The target is a TonB-dependent receptor plug domain-containing protein from Flavobacterium.

Target sequence: MRTIIIAIISLLSFSMHSQNRYELQDQGKDKFYLSDFITQMADRKIIKTEPIIVIDGKPYRFQDLEKEKLPLYKNQIEKITLLDREKGIAIYGNFAEGGVVIVTTNKKENSGSHE

Starting nanobody binder, numbered sequentially along the chain: QVQLQESGGGLVQAGGSLRLSCAASGRIERYDFLGWYRQAPGKEREFVATISRTGNTMYADSVKGRFTISRDNAKNTVYLQMNSLKPEDTAVYYCAAIKLTPGDNDLGQLYLNIYWGQGTQVTVSS

The two are predicted to dock like this:
Amino acid sequence: MRTIIIAIISLLSFSMHSQNRYELQDQGKDKFYLSDFITQMADRKIIKTEPIIVIDGKPYRFQDLEKEKLPLYKNQIEKITLLDREKGIAIYGNFAEGGVVIVTTNKKENSGSHE
Amino acid sequence: QVQLQESGGGLVQAGGSLRLSCAASGRIERYDFLGWYRQAPGKEREFVATISRTGNTMYADSVKGRFTISRDNAKNTVYLQMNSLKPEDTAVYYCAAIKLTPGDNDLGQLYLNIYWGQGTQVTVSS
């Protein structure tokens, strides 16, 4: 009983801690959409596990996300694109050691500059 | 392709201020990022500050709180206000415009093009 409870708690803590850094505001499985994508791209060595997230030009550094979810819902995501370490460093210096994940939302850059 | 020309560098005493300007030959809103970089003698060029098309900024830790990047789209100009200057800020300062273009692979990777200015010398005496 105690050993099973400890093991279950450890597995849940590891899973949630590992994915909480890049969780979306969604409930259920959708909150892991971006963290799963980051894991896949890190496994392919295109980025590392701690990229800067840029949402419509606004950067969120890894340390900014240790306690708070990204201000982002899955259904807002129109496009996800990547910059590897070298390209990211050219823009953000050493903050981009893990690369850059660029999110374009269907929320409007356009609503700020109607012309 | 854009041409960039920096101005406003010079000699200043520690604790002083300078404002750098970077005039672009074309519309700066066409670029995803505009930035300032610097190179001290014997060192590699390093990141100082960037500003995105939507006005979001990031600063190197060594300059945060002292330097401010800004842009004026109507004048096709980007600025770096440098306050509380220190001798370690002595360098050639470069303006850059950065354009991201889609790659042709299925991994969502982008190509990056950087257009550099000529540089302006900033010297901070103790």
């Amino acid at each position: 009983m105690r050993t099973i409870i400890i093991a279950i708690i450890s597995l849940l803590s590891f899973s949630m801690h590992s994915q909480n850094r890049y969780e979306l505001q969604d409930q259920g499985k959708d909150k892991f959409y971006l963290s799963d994508f980051i894991t896949q791209m890190a496994d392919r060595k295109i980025i590392k596990t701690e990229p800067i997230i840029v949402i419509d030009g606004k950067p969120y550094r890894f340390q900014d996300l240790e306690k708070e979810k990204l201000p982002l819902y899955k259904n807002q995501i129109e496009k996800i694109t990547l910059l590897d370490r070298e390209k990211g460093i050219a823009i953000y210096g050493n903050f981009a050691e893990g690369g850059v994940v660029i999110v374009t939302t269907n929320k409007k850059e356009n609503s700020g500059s109607h012309e | 392709q854009v041409q960039l020309q920096e101005s406003g560098g010079g000699l200043v005493q520690a604790g002083g201020s300078l404002r750098l300007s970077c005039a672009a030959s074309g519309r700066i809103e066409r670029y995803d990022f505009l930035g300032w970089y610097r190179q001290a003698p014997g060192k590699e060029r390093e990141f100082v500050a960037t500003i995105s098309r939507t006005g979001n900024t990031m600063y190197a830790d060594s300059v945060k709180g002292r330097f401010t990047i800004s842009r004026d789209n109507a004048k096709n100009t980007v600025y770096l206000q440098m306050n509380s200057l220190k001798p370690e800020d002595t360098a050639v300062y470069y303006c850059a415009a950065i354009k991201l273009t889609p790659g042709d692979n299925d991994l969502g990777q982008l190509y990056l093009n950087i257009y550099w200015g000529q540089g302006t010398q900033v010297t901070v005496s103790s």

All structures and binding effects here are computed predictions, not experimental measurements.

## Candidate 1: N56E

In the starting design, the first reference, binder Asn56 in CDR2 rests against target Gly57 and Lys58. If N56E were the only difference, would binding remain the same?

Yes, it is predicted to stay about the same, so the reference is kept. Glutamate touches the same residues, and its charge apparently gains little from the nearby lysine.

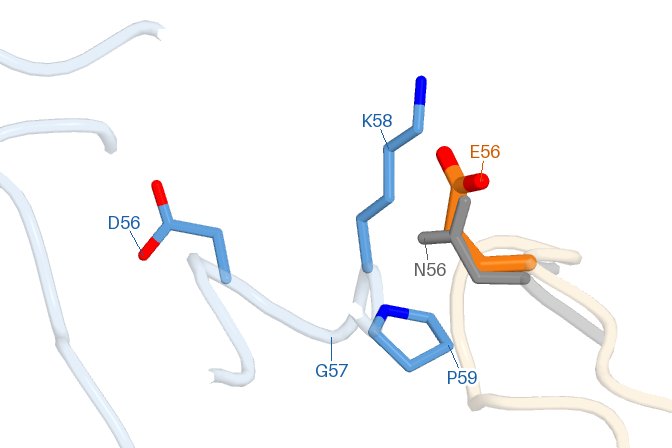
N56E beside target Gly57 and Lys58, with the old side chain gray, the new one orange and target residues blue. In every panel, a dashed line is a polar contact in that particular model; the text counts only contacts that most of the models share.

## Candidate 2: T54S/L110Y

Binder Thr54 hydrogen-bonds to the backbone of target Asp56. In CDR3, Leu110 contacts target Thr81 and Leu83 and forms a backbone hydrogen bond with Leu82. Would you expect T54S/L110Y to destabilise the complex?

Yes, the complex is predicted to be less stable. Ser54 keeps its bond, while Tyr110 keeps the packing but loses the backbone bond. The bulky ring may displace the loop, though neither mutation is tested alone.

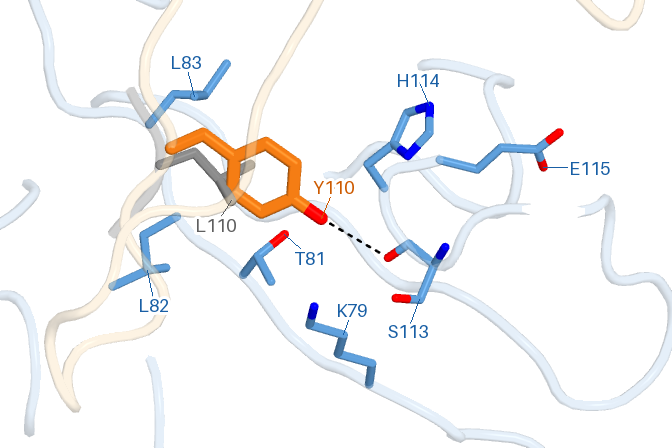
L110Y with target Thr81, Leu82 and Leu83.

## Candidate 3: Q109L

Binder Gln109 in CDR3 lies against target Ile46. Does Q109L strengthen the binder's hold on the target?

Yes, predicted binding strengthens, and this candidate becomes the reference. Leu109 reaches both Ile46 and Leu82 of the target, a hydrophobic pair that probably suits leucine better than a polar amide. Binder Tyr37 also gains a hydrogen bond to the target's Ile91 backbone, but that appears in both earlier candidates without an improvement.

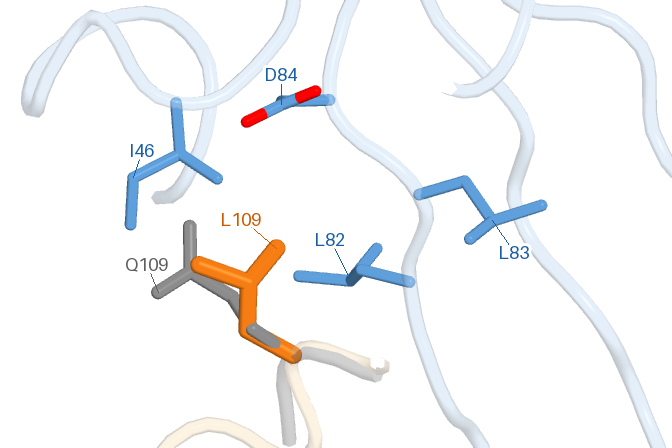
Q109L with target Ile46 and Leu82.

## Candidate 4: Y59F

Binder Tyr59 in CDR2 only grazes target Phe95. Is the Y59F variant better, worse or the same as the reference at binding?

About the same, by prediction. Phenylalanine is equally peripheral, suggesting that the missing hydroxyl matters little to the interface.

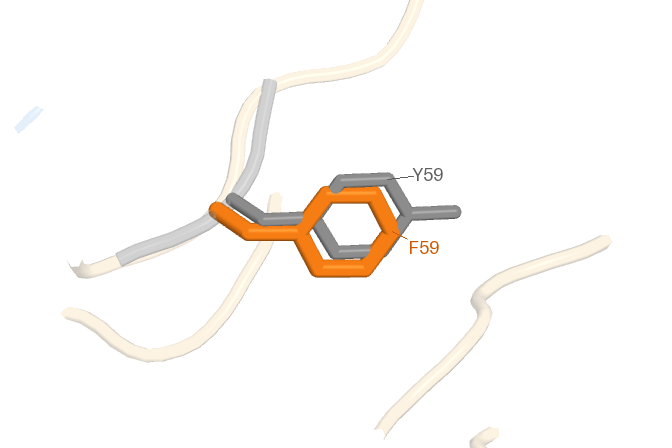
Y59F, with no target residue near enough to be drawn.

## Candidate 5: L109Y

Binder Leu109 sits against target Ile46 and Leu82. Does L109Y make this a weaker binder?

Yes, it is predicted to be far weaker. Tyr109 retains only Ile46, and hydrogen bonds disappear from binder Leu110 to target Leu82 and from binder Thr54 to target Asp56. The ring is probably too large to fit without disturbing the adjacent backbone pairing.

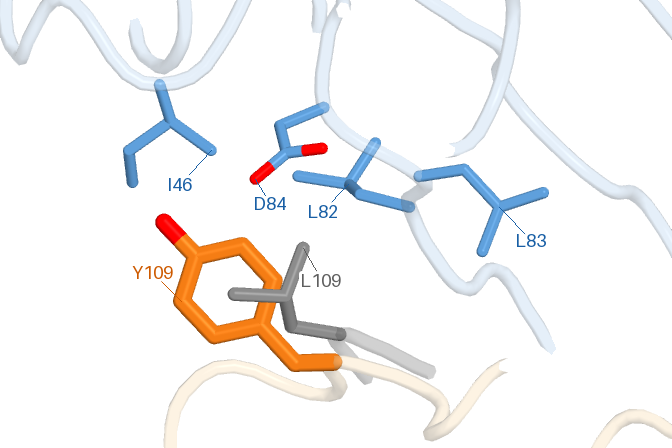
L109Y with target Ile46 and Leu82.

## Candidate 6: L100Y/I114K

In the binder's CDR3, Leu100 contacts target Leu83, while Ile114 just brushes target Ala90. If L100Y/I114K were the only difference from the reference, would binding remain the same?

No, computed binding falls sharply. Yet contacts are added: Tyr100 meets target Ile102 as well as Leu83, and Lys114 hydrogen-bonds to the Ala90 backbone. Crowding or burial of polar groups may outweigh these gains, but the contacts alone do not explain the loss.

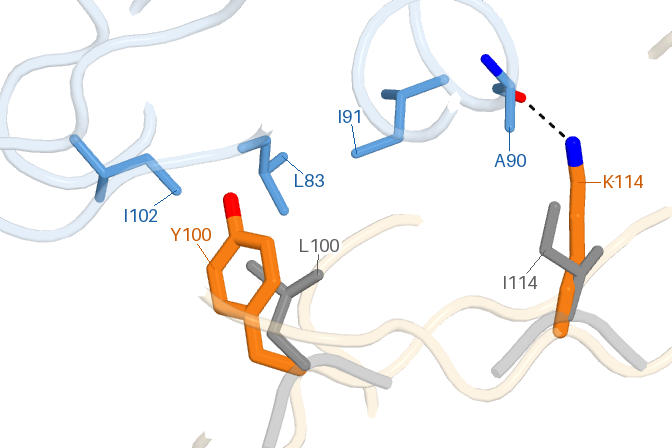
L100Y/I114K with target Leu83, Ala90, Ile91 and Ile102.

## Candidate 7: I114Y

Binder Ile114 lies at the interface's edge, near target Ala90. Would you expect I114Y to destabilise the complex?

No, modelled stability stays about the same. Tyrosine also scarcely reaches Ala90, and the contacts gained and lost across CDR2 and the framework may cancel out.

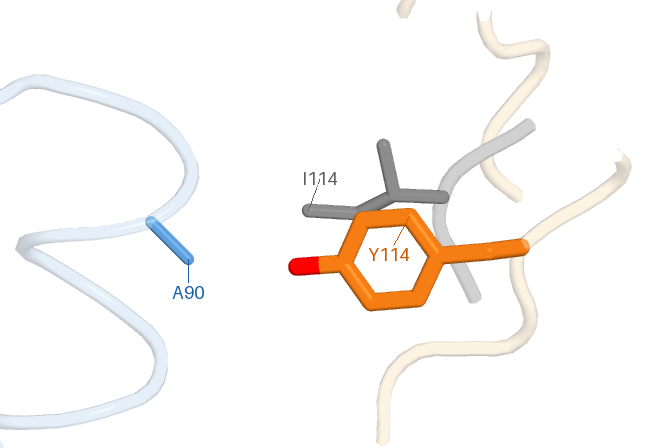
I114Y with target Ala90.

## Candidate 8: L100W

Binder Leu100 leans on target Leu83, a strand residue. Does L100W strengthen the binder's hold?

No, predicted binding becomes much weaker. Trp100 contacts target Ile102 instead of Leu83, and binder Phe33 loses its contact with target Ile91. Together with the Tyr100 candidate, this suggests that large aromatic rings fit poorly here.

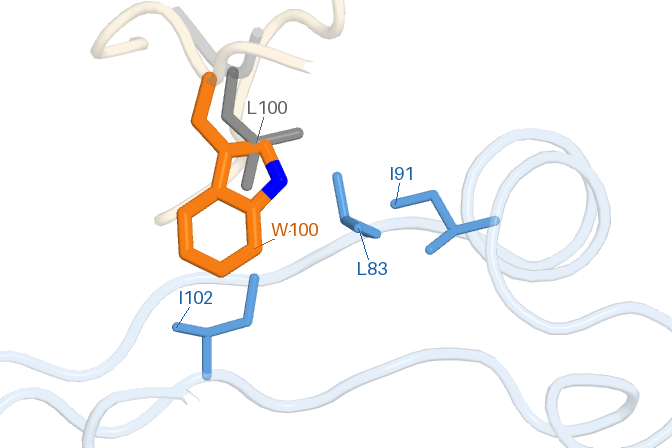
L100W with target Leu83, Ile91 and Ile102.

## Candidate 9: G108I

Binder Gly108 in CDR3 shares a backbone hydrogen bond with target Leu82. Does the G108I variant bind better, worse or the same as the reference?

About the same, in the prediction. Ile108 preserves the bond and adds packing against Leu82. That gain may be offset as binder Leu107 parts from target Ile46, and binder Met58 from target Ile52.

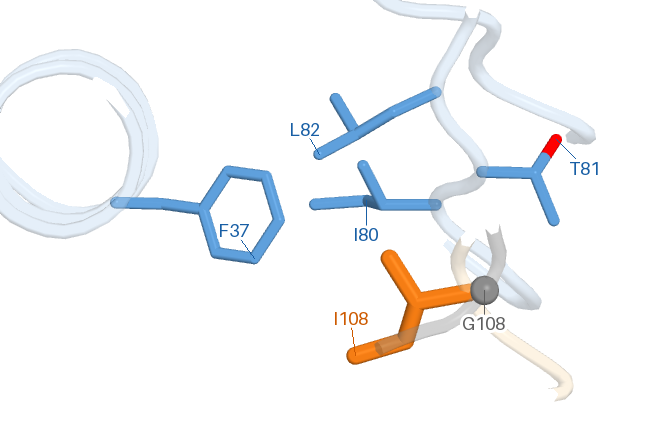
G108I with target Ile80, Thr81 and Leu82.

## Candidate 10: G108S

The reference still has Gly108, bonded through its backbone to target Leu82. Does G108S make it a weaker binder?

Yes, it is predicted to be weaker. The bond survives, so the contacts offer no clear cause. Perhaps replacing flexible glycine carries a cost that isoleucine repays through packing and serine does not.

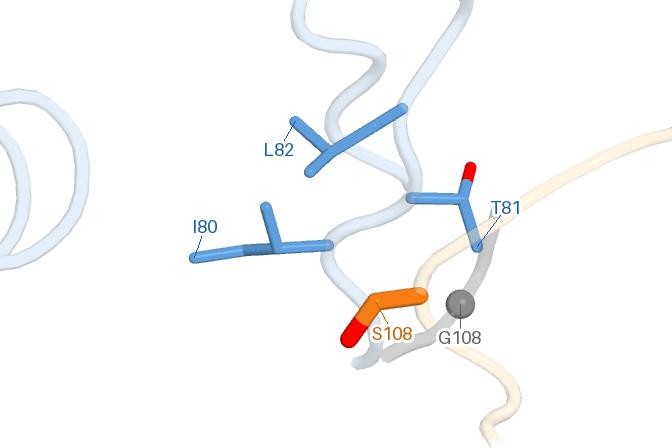
G108S with target Ile80, Thr81 and Leu82.

## Candidate 11: F33H/L110P

Binder Phe33 in CDR1 contacts the target's helical Ile91 and Tyr92. Binder Leu110 touches target Thr81 and Leu83 and bonds to the Leu82 backbone. If F33H/L110P were the only difference, would binding remain the same?

No, it is expected to decrease. His33 keeps Ile91 and hydrogen-bonds to Tyr92, but binder positions 108 and 110 both lose their bonds to Leu82. Proline has no backbone NH to donate, making it a plausible cause, although the mutations are not separated.

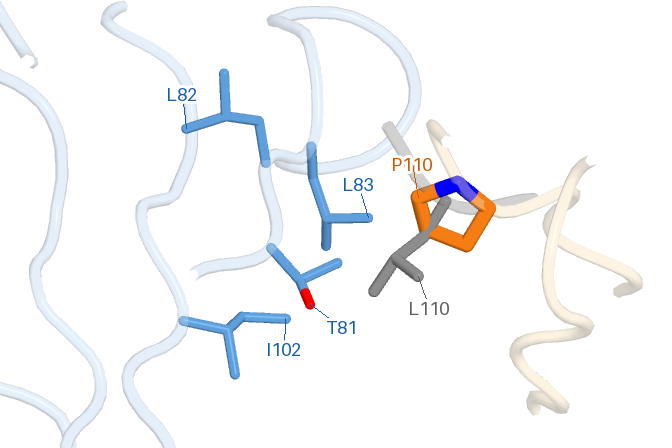
L110P with target Thr81, Leu82 and Leu83.

## Candidate 12: L112E

Binder Leu112 in CDR3 lies against the target's helical Lys87 and Ile91. Would you expect L112E to destabilise the complex?

Yes, strong destabilisation is predicted. Glu112 still touches Lys87, without forming a salt bridge, and loses Ile91. A carboxylate is probably a poor substitute for leucine's hydrophobic cover.

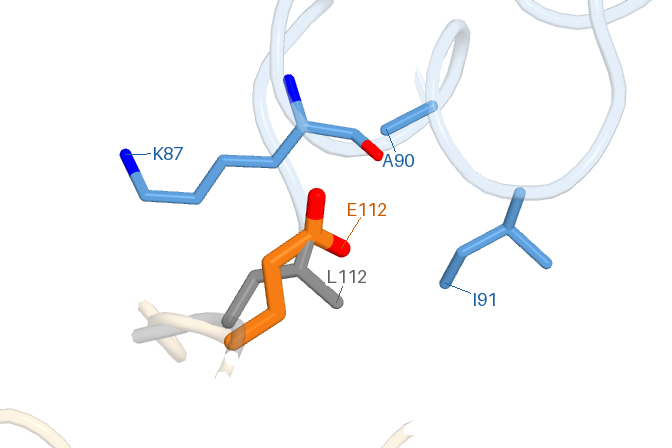
L112E with target Lys87, Ala90 and Ile91.

## Candidate 13: S52L/M58Y

In the binder's CDR2, Ser52 meets target Gly57, and Met58 nestles among target Ile52, Pro59, Arg61, Tyr92 and Phe95. Does S52L/M58Y strengthen the binder's hold?

No, modelled binding is far weaker. Leu52 hardly reaches Gly57, Tyr58 retains only Pro59 and Tyr92, and binder Phe47 loses target Phe95. Flexible methionine may fit this hollow better than a rigid ring, but the added bulk at position 52 could also be responsible.

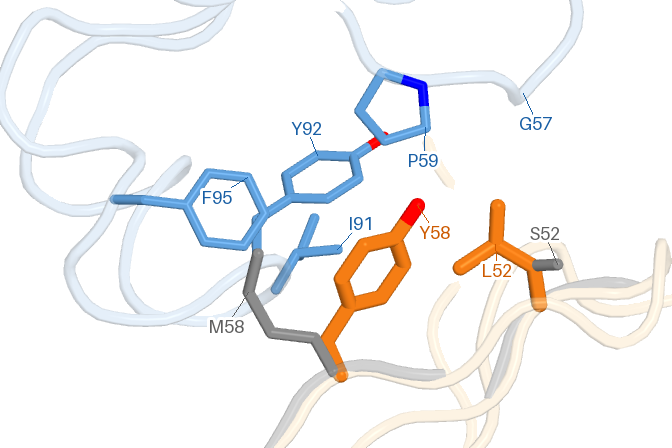
S52L/M58Y with target Gly57, Pro59, Tyr92 and Phe95, the old binder overlaid on the new pose.

## Candidate 14: L110H

Binder Leu110 spans target Thr81 and Leu83 while pairing with the Leu82 backbone. Is the L110H variant better, worse or the same at binding?

Worse, by prediction. His110 keeps Thr81 and the backbone bond but loses Leu83, suggesting that hydrophobic packing matters here alongside the pairing.

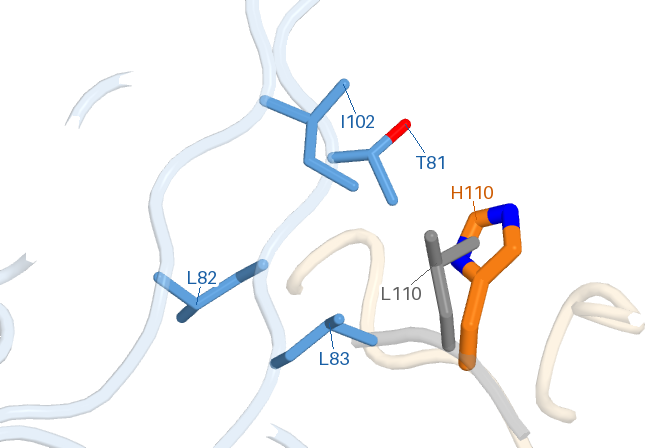
L110H with target Thr81, Leu82 and Leu83.

## Candidate 15: Y111K/I114L

In the binder's CDR3, Tyr111 and Ile114 only skim target Lys87 and Ala90, respectively. Does Y111K/I114L make this a weaker binder?

No, it is predicted to be stronger, and both mutations join Q109L in the reference. Both new residues remain peripheral. Binder Tyr37 gains packing against target Ala90 but loses its bond to Ile91, and binder Ser52 and Thr54 lose contacts. These shifts do not clearly explain the gain, and neither mutation can be credited alone.

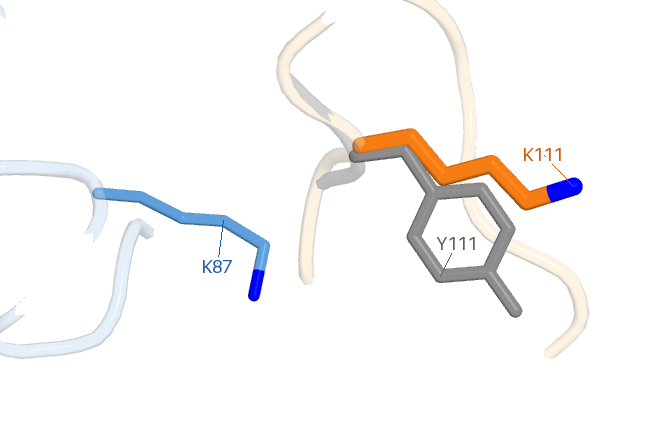
Y111K with target Lys87.

## Candidate 16: F33Y

Binder Phe33 rests on target Ile91 and Tyr92. If F33Y were the only difference from the new reference, would binding remain the same?

Yes, predicted binding is about the same, and Phe33 stays. Tyrosine preserves the packing and adds a hydrogen bond to Tyr92, which may merely repay the cost of taking its hydroxyl out of water.

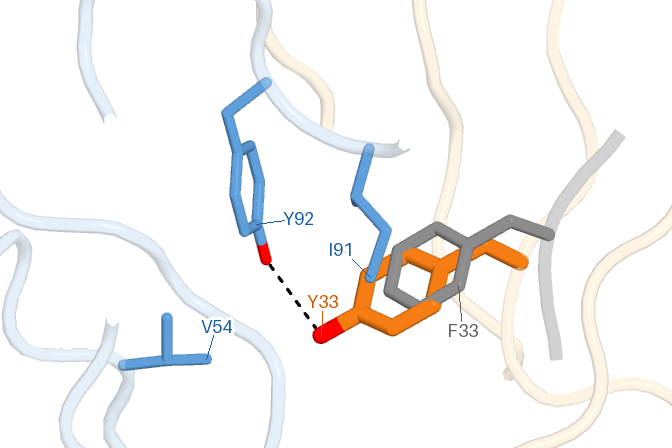
F33Y with target Ile91 and Tyr92.

## Candidate 17: N56G

In this reference, binder Asn56 hydrogen-bonds to the backbone of target Gly57 and contacts Lys58 and Pro59. Would you expect N56G to destabilise the complex?

No, the complex is predicted to be more stable, and N56G is carried forward. Glycine makes little contact itself, but binder Ser52 now touches and hydrogen-bonds to Gly57, and binder Thr54 regains its bond to target Asp56. Removing the side chain may let CDR2 settle in a way that the earlier swap to glutamate does not.

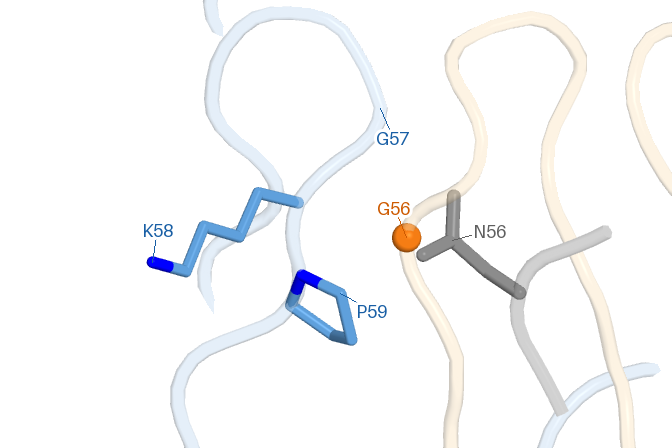
N56G with target Gly57, Lys58 and Pro59.

## Candidate 18: R30L

Binder Arg30 in CDR1 makes only glancing contact with target Ser113. Does R30L strengthen the binder's hold?

No, predicted binding stays roughly where it is, and Arg30 is kept. Leucine makes no consistent target contact, so this position probably contributes little.

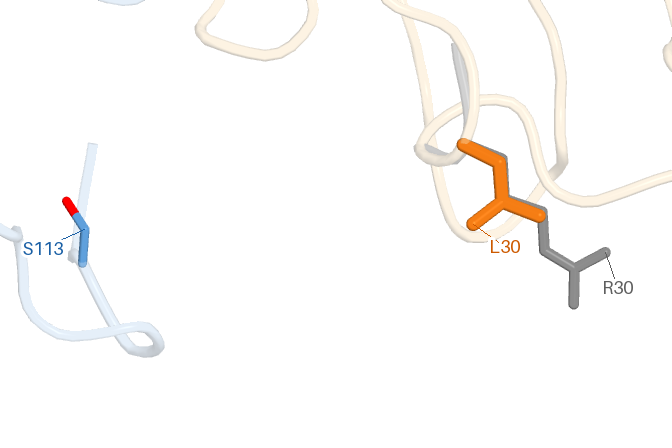
R30L with target Ser113.

## What the predictions favor

The best design overall carries N56G/Q109L/Y111K/I114L. It is predicted to bind far better than the starting design, with a confidently modelled interface.

Final sequence: QVQLQESGGGLVQAGGSLRLSCAASGRIERYDFLGWYRQAPGKEREFVATISRTGGTMYADSVKGRFTISRDNAKNTVYLQMNSLKPEDTAVYYCAAIKLTPGDNDLGLLKLNLYWGQGTQVTVSS

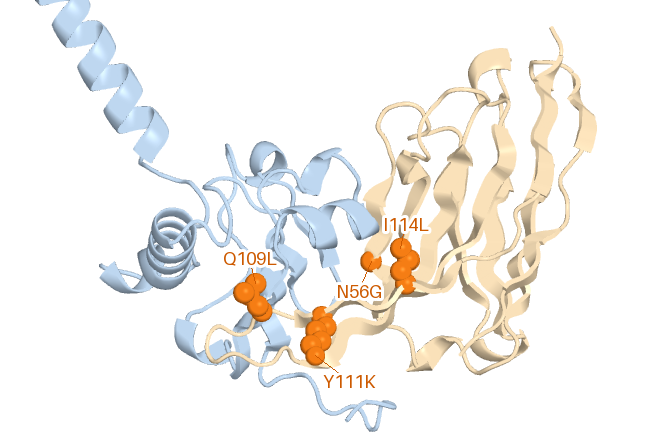
The final complex, with the target pale blue, the binder pale orange and side chains that differ from the start as orange spheres.

Along the target's Thr81–Leu83 strand, the predictions favor backbone pairing flanked by aliphatic side chains. Binder Gly108 and Leu110 bond to target Leu82, binder Leu109 covers target Ile46 and Leu82, and binder Leu100 and Leu110 cover target Leu83.

Around the target's helical Ile91, Tyr92 and Phe95, they favor hydrophobic cover from the binder: leucine at 112, phenylalanine or tyrosine at 33, and probably methionine at 58. Framework Tyr37 and Phe47 also contact this region, and binder Asp61 forms a salt bridge with target Arg61, though these positions are never varied.

At the target's Asp56–Gly57 loop, they favor binder glycine at 56, with small polar Ser52 and Thr54 bonding to the target backbone. At the rim, binder Lys111 and Leu114 are favored as a pair.

The predictions disfavor large rings at binder positions 100 and 109, serine at 108, glutamate at 112, enlarging 52 and 58 together, and replacements at 110 that sacrifice either packing or backbone pairing.